Nanobody variants against a Metakinetoplastina protein

The target is the double-stranded DNA-binding domain containing protein from Metakinetoplastina.

Target sequence: MSRVPISEEQAQQMLMKQQAQQDRVDAMNEQREGLLRAFVTAEGRERLKRIEQVKVERAQAVESYIIQSVRQGKLQPPVTDETVREILSQLASQGVEAKSSITFARKRMDDDW

Starting nanobody, numbered sequentially along the chain: EVQLVESGGGVVQPGGSLRLSCAASGFTFSSYLMEWVRQAPGKGPEWVSSIFRSGGRKLYADSVKGRFTISRDNSKNTLYLQMNSLRPEDTALYYCARGKISLYGDDGDDFDYSSQGTLVTVSS

The two are predicted to dock like this:
């Protein structure tokens, strides 16, 4: 059966594609961290780290907003801890709407609200 | 339904002043950051100013710093832009927008609703 070599080669290519996807994710994360180090004060980054330990999606949203806002000229580096706190407050107040689509099968929810 | 209705545009001489208002309805105004955006003839949209939900943090484009002041009155669901020392290059369609911080890190737009716009013309 000459079709078996295709199956073995297919399995190897799936592993290579999986590793390539992981490498892209790692590179994006390293770029993101470098941008935050360049744009945000140490105190601001420490606050984001504390939030990340509890609500990773919230920390990531604030980080994305900061990066985009600096690129657009809306925020001027260095972004201070005060500004990070205000962005977090804004996100918390607007986030109620985002939860309305969750189904009855709530397996894992935010541990804090 | 979310609605944003602006007013206060018009024709003014260089050095003059105008105050724009944006009345909001259909959502909890005090929960959102709000923005002003302008679009000059033949150009793309230009961000002008943002104000966070509490009114404590205000952001301005370099081109308007020191001349424009953004403010909000959460009890009246109204956003304001005070424009002083107007110049011919400030001539544009001005509109207000409801800002949005994305939860999923997408690279989409940072506001989801905007008004139709009010024309500001600065000429002698």
């Amino acid at each position: 059966m000459s079709r078996v070599p295709i199956s073995e080669e297919q399995a190897q290519q799936m592993l290579m594609k999986q590793q390539a996807q992981q490498d892209r994710v790692d590179a994006m994360n390293e770029q993101r961290e470098g941008l935050l180090r360049a744009f945000v004060t140490a105190e601001g980054r420490e606050r984001l780290k504390r939030i990340e330990q509890v609500k990773v999606e919230r920390a990531q949203a604030v980080e994305s907003y900061i990066i985009q806002s600096v690129r657009q000229g809306k925020l001027q580096p260095p972004v201070t801890d005060e500004t990070v706190r205000e962005i977090l407050s804004q996100l918390a107040s607007q986030g109620v709407e985002a939860k309305s689509s969750i189904t009855f099968a709530r397996k894992r929810m935010d541990d804090d609200w | 339904e979310v609605q944003l209705v602006e007013s206060g545009g018009g024709v003014v001489q260089p050095g003059g002043s105008l105050r724009l208002s944006c009345a909001a309805s259909g959502f909890t105004f005090s929960s959102y950051l709000m923005e002003w955006v302008r679009q000059a003839p033949g150009k793309g949209p230009e961000w002008v100013s943002s104000i966070f939900r509490s009114g404590g943090r205000k952001l301005y484009a370099d081109s308007v710093k020191g001349r424009f002041t953004i403010s909000r009155d959460n009890s009246k669901n109204t956003l304001y832009l005070q424009m002083n020392s107007l110049r011919p290059e400030d001539t544009a369609l001005y509109y207000c927008a409801r800002g949005k911080i994305s939860l999923y890190g997408d690279d989409g737009d940072d506001f989801d609703y905007s008004s139709q716009g009010t024309l500001v013309t600065v000429s002698s």

All structures and binding effects here are computed estimates that would take experiments to confirm.

What does D110Y do in the binder's CDR3 loop? Result: predicted affinity is about the same. The aspartate forms a salt bridge with target K74, whereas tyrosine hydrogen bonds to target Q68. One polar contact may offset the other, and the starting nanobody remains the parent sequence.

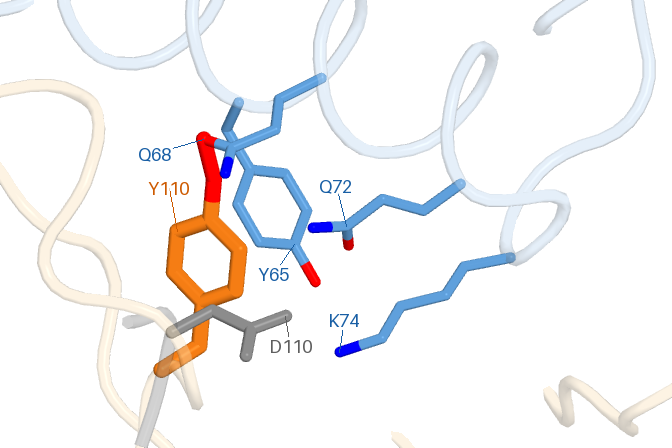
D110Y, with the old side chain gray, the new one orange, and target Y65, Q68, Q72 and K74 blue. Here and below, any dashes link polar atoms that lie close in one sampled model; a bond that most other predictions lack is treated as absent in the text.

What about E35W/D110S, which replaces two acidic residues? Result: predicted affinity decreases. Binder E35, just after CDR1, and D110 both pair with target K74 in the parent sequence, and this variant has no reliable pose. Leaving the lysine without either partner could explain that, as could the bulk of tryptophan.

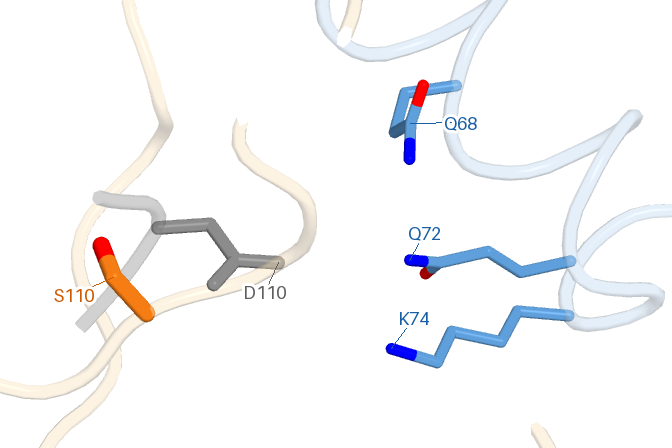
D110S beside target Q68, Q72 and K74.

How does L33H/S54T, spanning CDR1 and CDR2, compare? Result: predicted binding hardly changes, and neither edit is kept. Like leucine, histidine rests against target Q90 and makes a backbone hydrogen bond to it. Threonine loses serine's hydrogen bond to target E86. Elsewhere, the binder gains contacts with target S89 and E97 while losing other backbone bonds to Q90, which may even out.

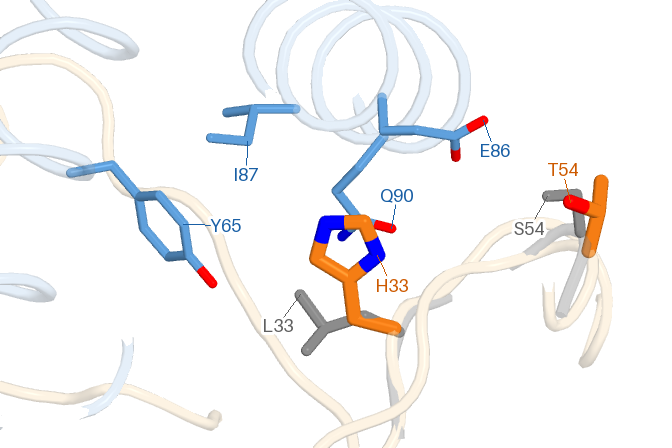
L33H/S54T with target Y65, E86, I87 and Q90.

What happens with E35I/G99T? Result: this design is a poorer predicted binder. Isoleucine cannot form the salt bridge with target K74, and threonine adds bulk at the base of CDR3, where glycine only grazes target Q94. Either could be responsible, and the modelled complex is too uncertain to say.

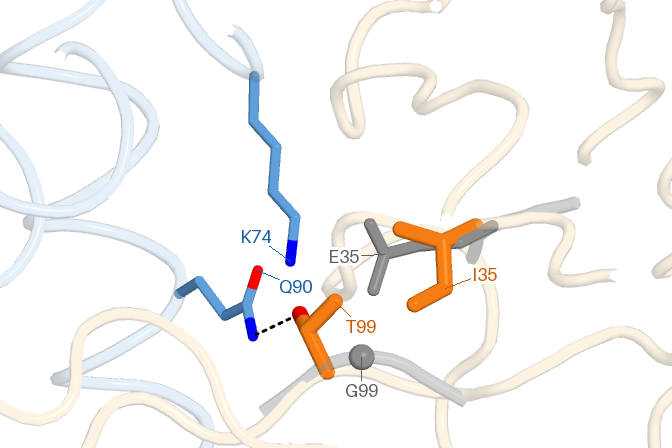
E35I/G99T near target K74 and Q90.

What does F52S do in CDR2? Result: predicted affinity decreases. The phenylalanine lies against target E86, I87 and Q90, along a helix. The variant cannot be placed with confidence, but a small polar serine probably leaves that surface poorly covered.

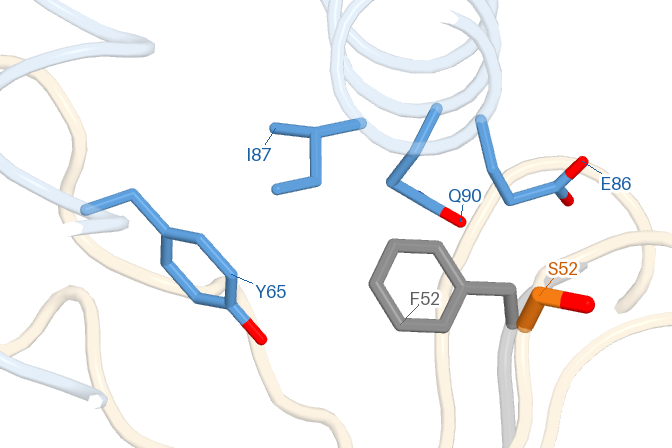
F52S laid onto the parent pose, with target Y65, E86, I87 and Q90.

And F52Y at the same position? Result: it too is a poorer predicted binder, with no dependable pose. Tyrosine keeps the ring, so aromatic character alone seems insufficient. Its hydroxyl may lack room or a hydrogen bond partner near target I87.

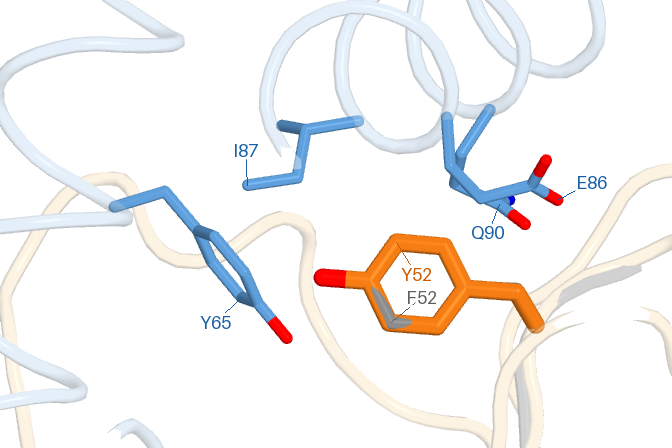
F52Y laid onto the parent pose, with target Y65, E86, I87 and Q90.

How does G56R, further along CDR2, fare? Result: predicted affinity increases, and this design becomes the parent sequence. Glycine has no consistent target contact, while arginine just brushes target E86. Binder R53 now leans on target S89 and binder I101 on target I87, though binder S31 and R53 lose backbone bonds to target Q90. A positive charge near the glutamate plausibly helps, but such light contact leaves the cause uncertain.

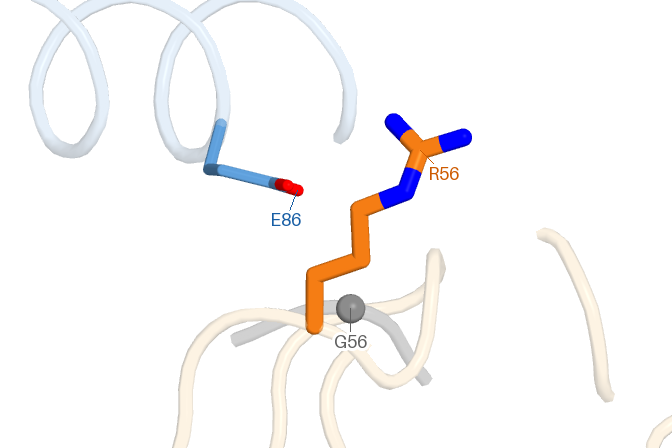
G56R beside target E86.

What does L33N/F52Y do on this background? Result: predicted affinity decreases sharply. The edits add polarity where binder L33 meets target Q90 and binder F52 meets target E86 and I87. No trustworthy pose emerges, and since F52Y is already unfavorable alone, the asparagine's share is unknown.

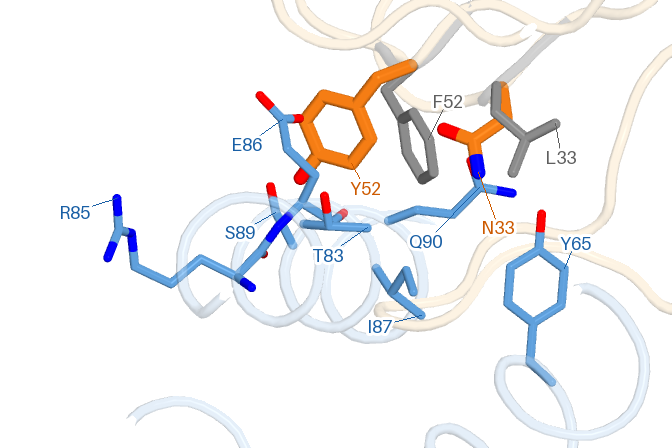
L33N/F52Y overlaid on the parent pose, with target residues including Y65, E86, I87 and Q90.

What about I101R in CDR3? Result: the design is a far poorer predicted binder. Isoleucine nestles among target A61, Y65, I87, Q90 and L91, with a backbone hydrogen bond to target Q94. The variant's placement is unresolved, but this largely hydrophobic patch probably accommodates a long, charged side chain badly.

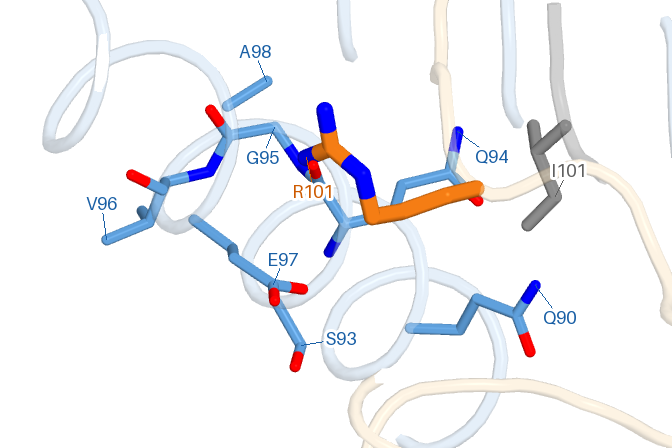
I101R overlaid on the parent pose, with target residues including Q90, S93, Q94 and E97.

How does the aromatic pair F52Y/I101F compare? Result: there is a large decrease in predicted affinity, and no convincing pose. Phenylalanine is hydrophobic, but its flat ring may not fit where the branched isoleucine sits, by target Y65 and L91. With F52Y also present, that remains a guess.

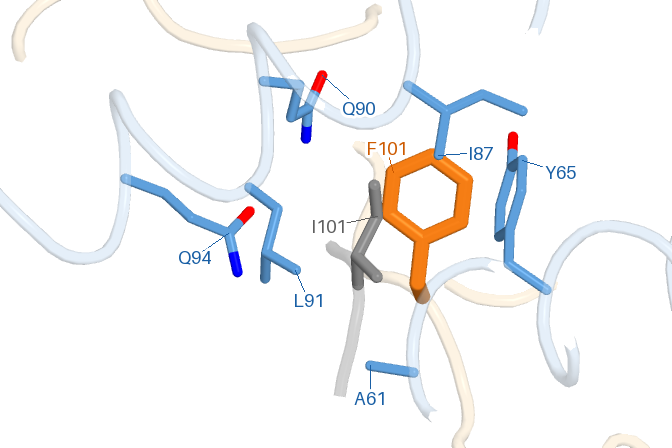
I101F laid onto the parent pose, among target A61, Y65, I87, Q90, L91 and Q94.

What does S54D do in CDR2? Result: predicted affinity decreases steeply. Serine hydrogen bonds to target E86, and aspartate would put a negative charge beside that carboxylate. Repulsion is a reasonable inference, although the variant has no reliable structure to confirm it.

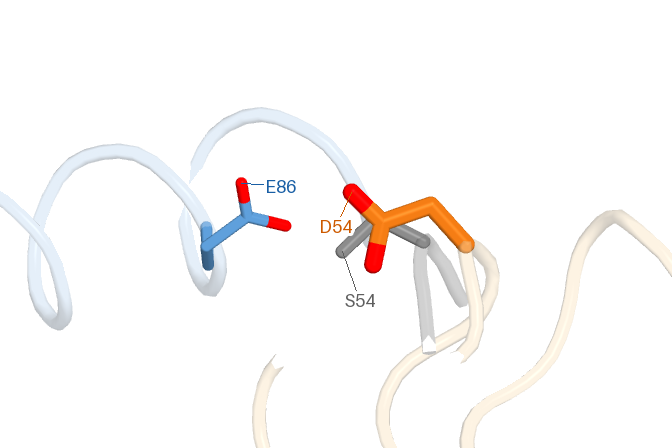
S54D beside target E86.

What happens with Y32N in CDR1? Result: this is a much poorer predicted binder. Tyrosine lies against target Q94 in the parent sequence, and the variant finds no clear binding position. Asparagine might give up useful packing or disturb the loop's shape.

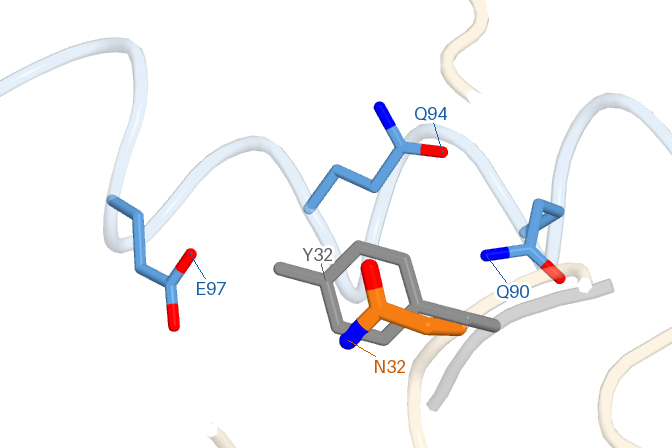
Y32N with target Q90, Q94 and E97.

How does S54K/G108E, which adds charges to CDR2 and CDR3, fare? Result: predicted affinity decreases greatly, and the pose is uncertain. Lysine complements target E86 in charge but may be too long to replace serine's hydrogen bond. Binder G108 only skims target Q68, yet glutamate there could restrict the loop, so neither edit can take the blame alone.

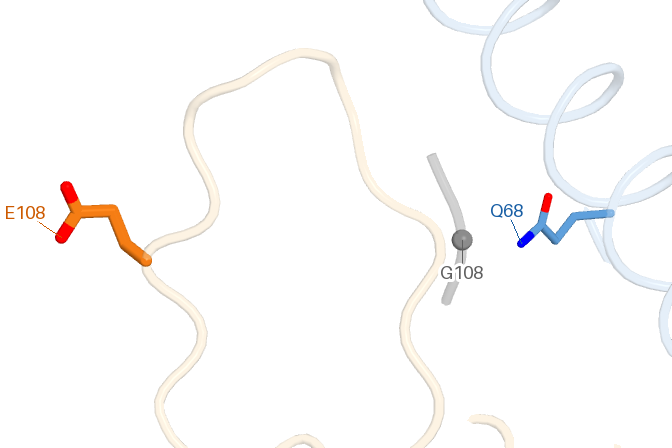
G108E overlaid on the parent pose, near target Q68.

What does F52Y do alone, now that the parent sequence carries G56R? Result: it gives a far poorer predicted binder. Phenylalanine covers target E86 and I87 here, and the tyrosine variant again cannot be placed reliably. The added hydroxyl appears unwelcome on both backgrounds.

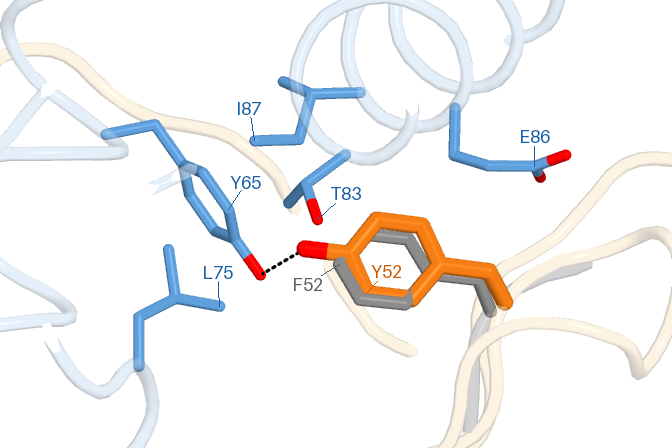
F52Y with target Y65, L75, T83, E86 and I87.

What about R57L at the end of CDR2? Result: predicted affinity increases, and the edit joins G56R in the parent sequence. Arginine's hydrogen bond to target T83 gives way to leucine packing against T83 and E86, whose side chains both offer nonpolar carbon. The binder shifts, bringing its F52 against target Y65 and Q90, while some contacts drop out, including the salt bridge from binder E35 to target K74. Closer packing around CDR2 seems to outweigh those losses.

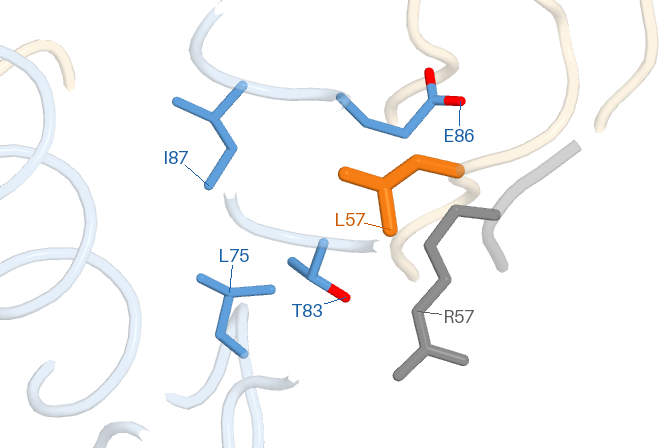
R57L with target L75, T83, E86 and I87.

How does Y32A/R53N, which shortens side chains in CDR1 and CDR2, compare? Result: the design is a better predicted binder, and both edits are carried forward. Tyrosine's packing against target E97 goes, and alanine only grazes target Q90. Asparagine keeps arginine's backbone bond and packing with Q90 but loses target S89 and S93. The pose shifts, and these contacts do not explain the gain or assign it to either edit. Despite the Y32N outcome, position 32 evidently needs no ring in this setting.

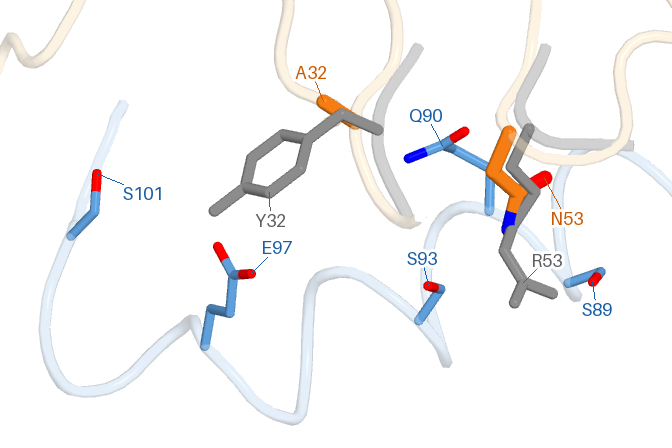
Y32A/R53N with target residues including S89, Q90, S93 and E97.

What does Y104F do in CDR3? Result: predicted affinity is essentially unchanged, so the parent sequence stays. Although the pose moves, neither ring holds a steady contact with the target, which may be why the hydroxyl matters little.

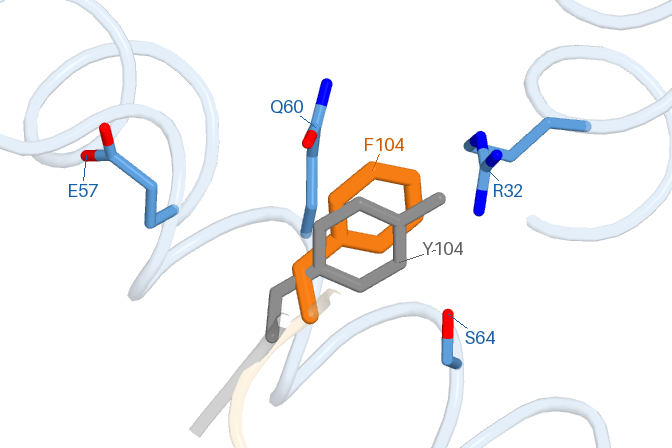
Y104F with target R32, E57, Q60 and S64.

What happens with S102L/D107F, which makes CDR3 more hydrophobic? Result: it is a comparable predicted binder and is not adopted. The binder shifts, but leucine, like serine, only skims target A61, and position 107 has no lasting contact before or after. The added nonpolar surface apparently finds little to cover.

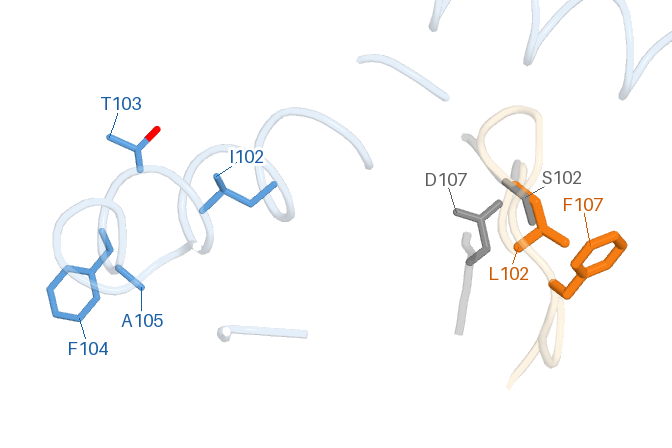
Binder edits S102L/D107F with the target's own I102, T103, F104 and A105.

How does Y104T/G108H, in the same loop, fare? Result: predicted affinity stays about level, and the parent sequence is retained. The pose changes, yet neither position engages the target consistently in either design, suggesting that both lie outside the main interface.

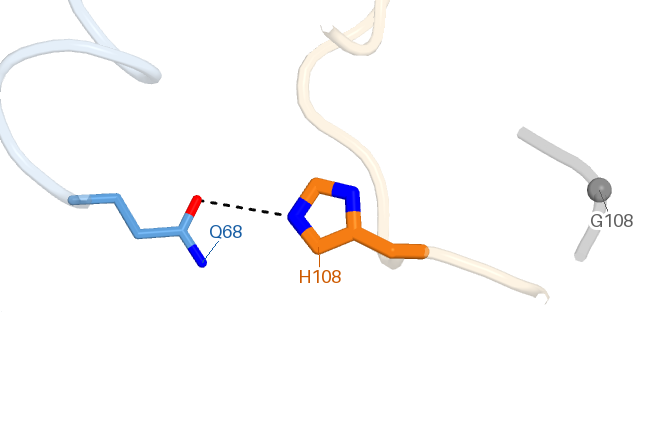
G108H near target Q68, with the old binder laid onto the new pose.

The best design overall carries Y32A/R53N/G56R/R57L. It is a far better predicted binder than the starting nanobody, with a confidently modelled interface.

Final sequence: EVQLVESGGGVVQPGGSLRLSCAASGFTFSSALMEWVRQAPGKGPEWVSSIFNSGRLKLYADSVKGRFTISRDNSKNTLYLQMNSLRPEDTALYYCARGKISLYGDDGDDFDYSSQGTLVTVSS

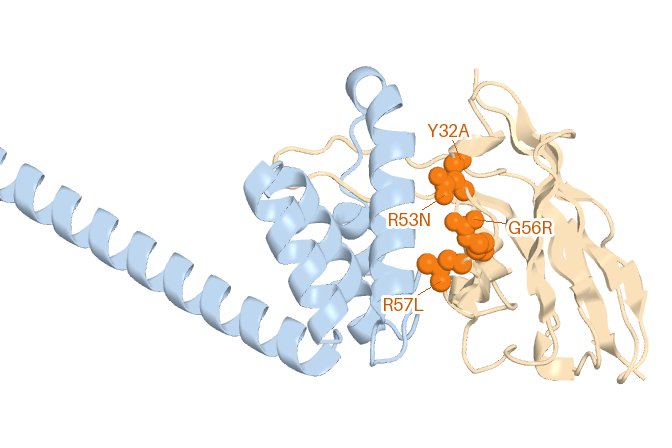
The whole final complex, with the target pale blue, the binder pale orange and the Y32A/R53N/G56R/R57L side chains as orange spheres.

The predictions favor close hydrophobic packing on this target's helical face. That means phenylalanine at binder position 52 against target Y65, I87 and Q90, isoleucine at 101 against target Y65, Q90 and L91, and leucine at 57 against target T83 and E86. Target Q90 is a hub, also meeting binder L33 and hydrogen bonding to the backbones of binder S31 and N53. The shorter A32 and N53 are favored as a pair.

Around that core, the modelled interface complements the target's charges. Target E86 takes a hydrogen bond from the binder's small S54 and, in the final complex, a salt bridge from R56. Target K74 again pairs with binder E35 and rests against W47, while binder L59 covers target L75.

The predictions argue against serine or tyrosine at binder position 52, arginine at 101, aspartate at 54 and asparagine at 32. Replacing E35 also looks risky, though it is tested only alongside other edits. The edits tried at binder positions 102, 104 and 107 leave predicted affinity about where it is.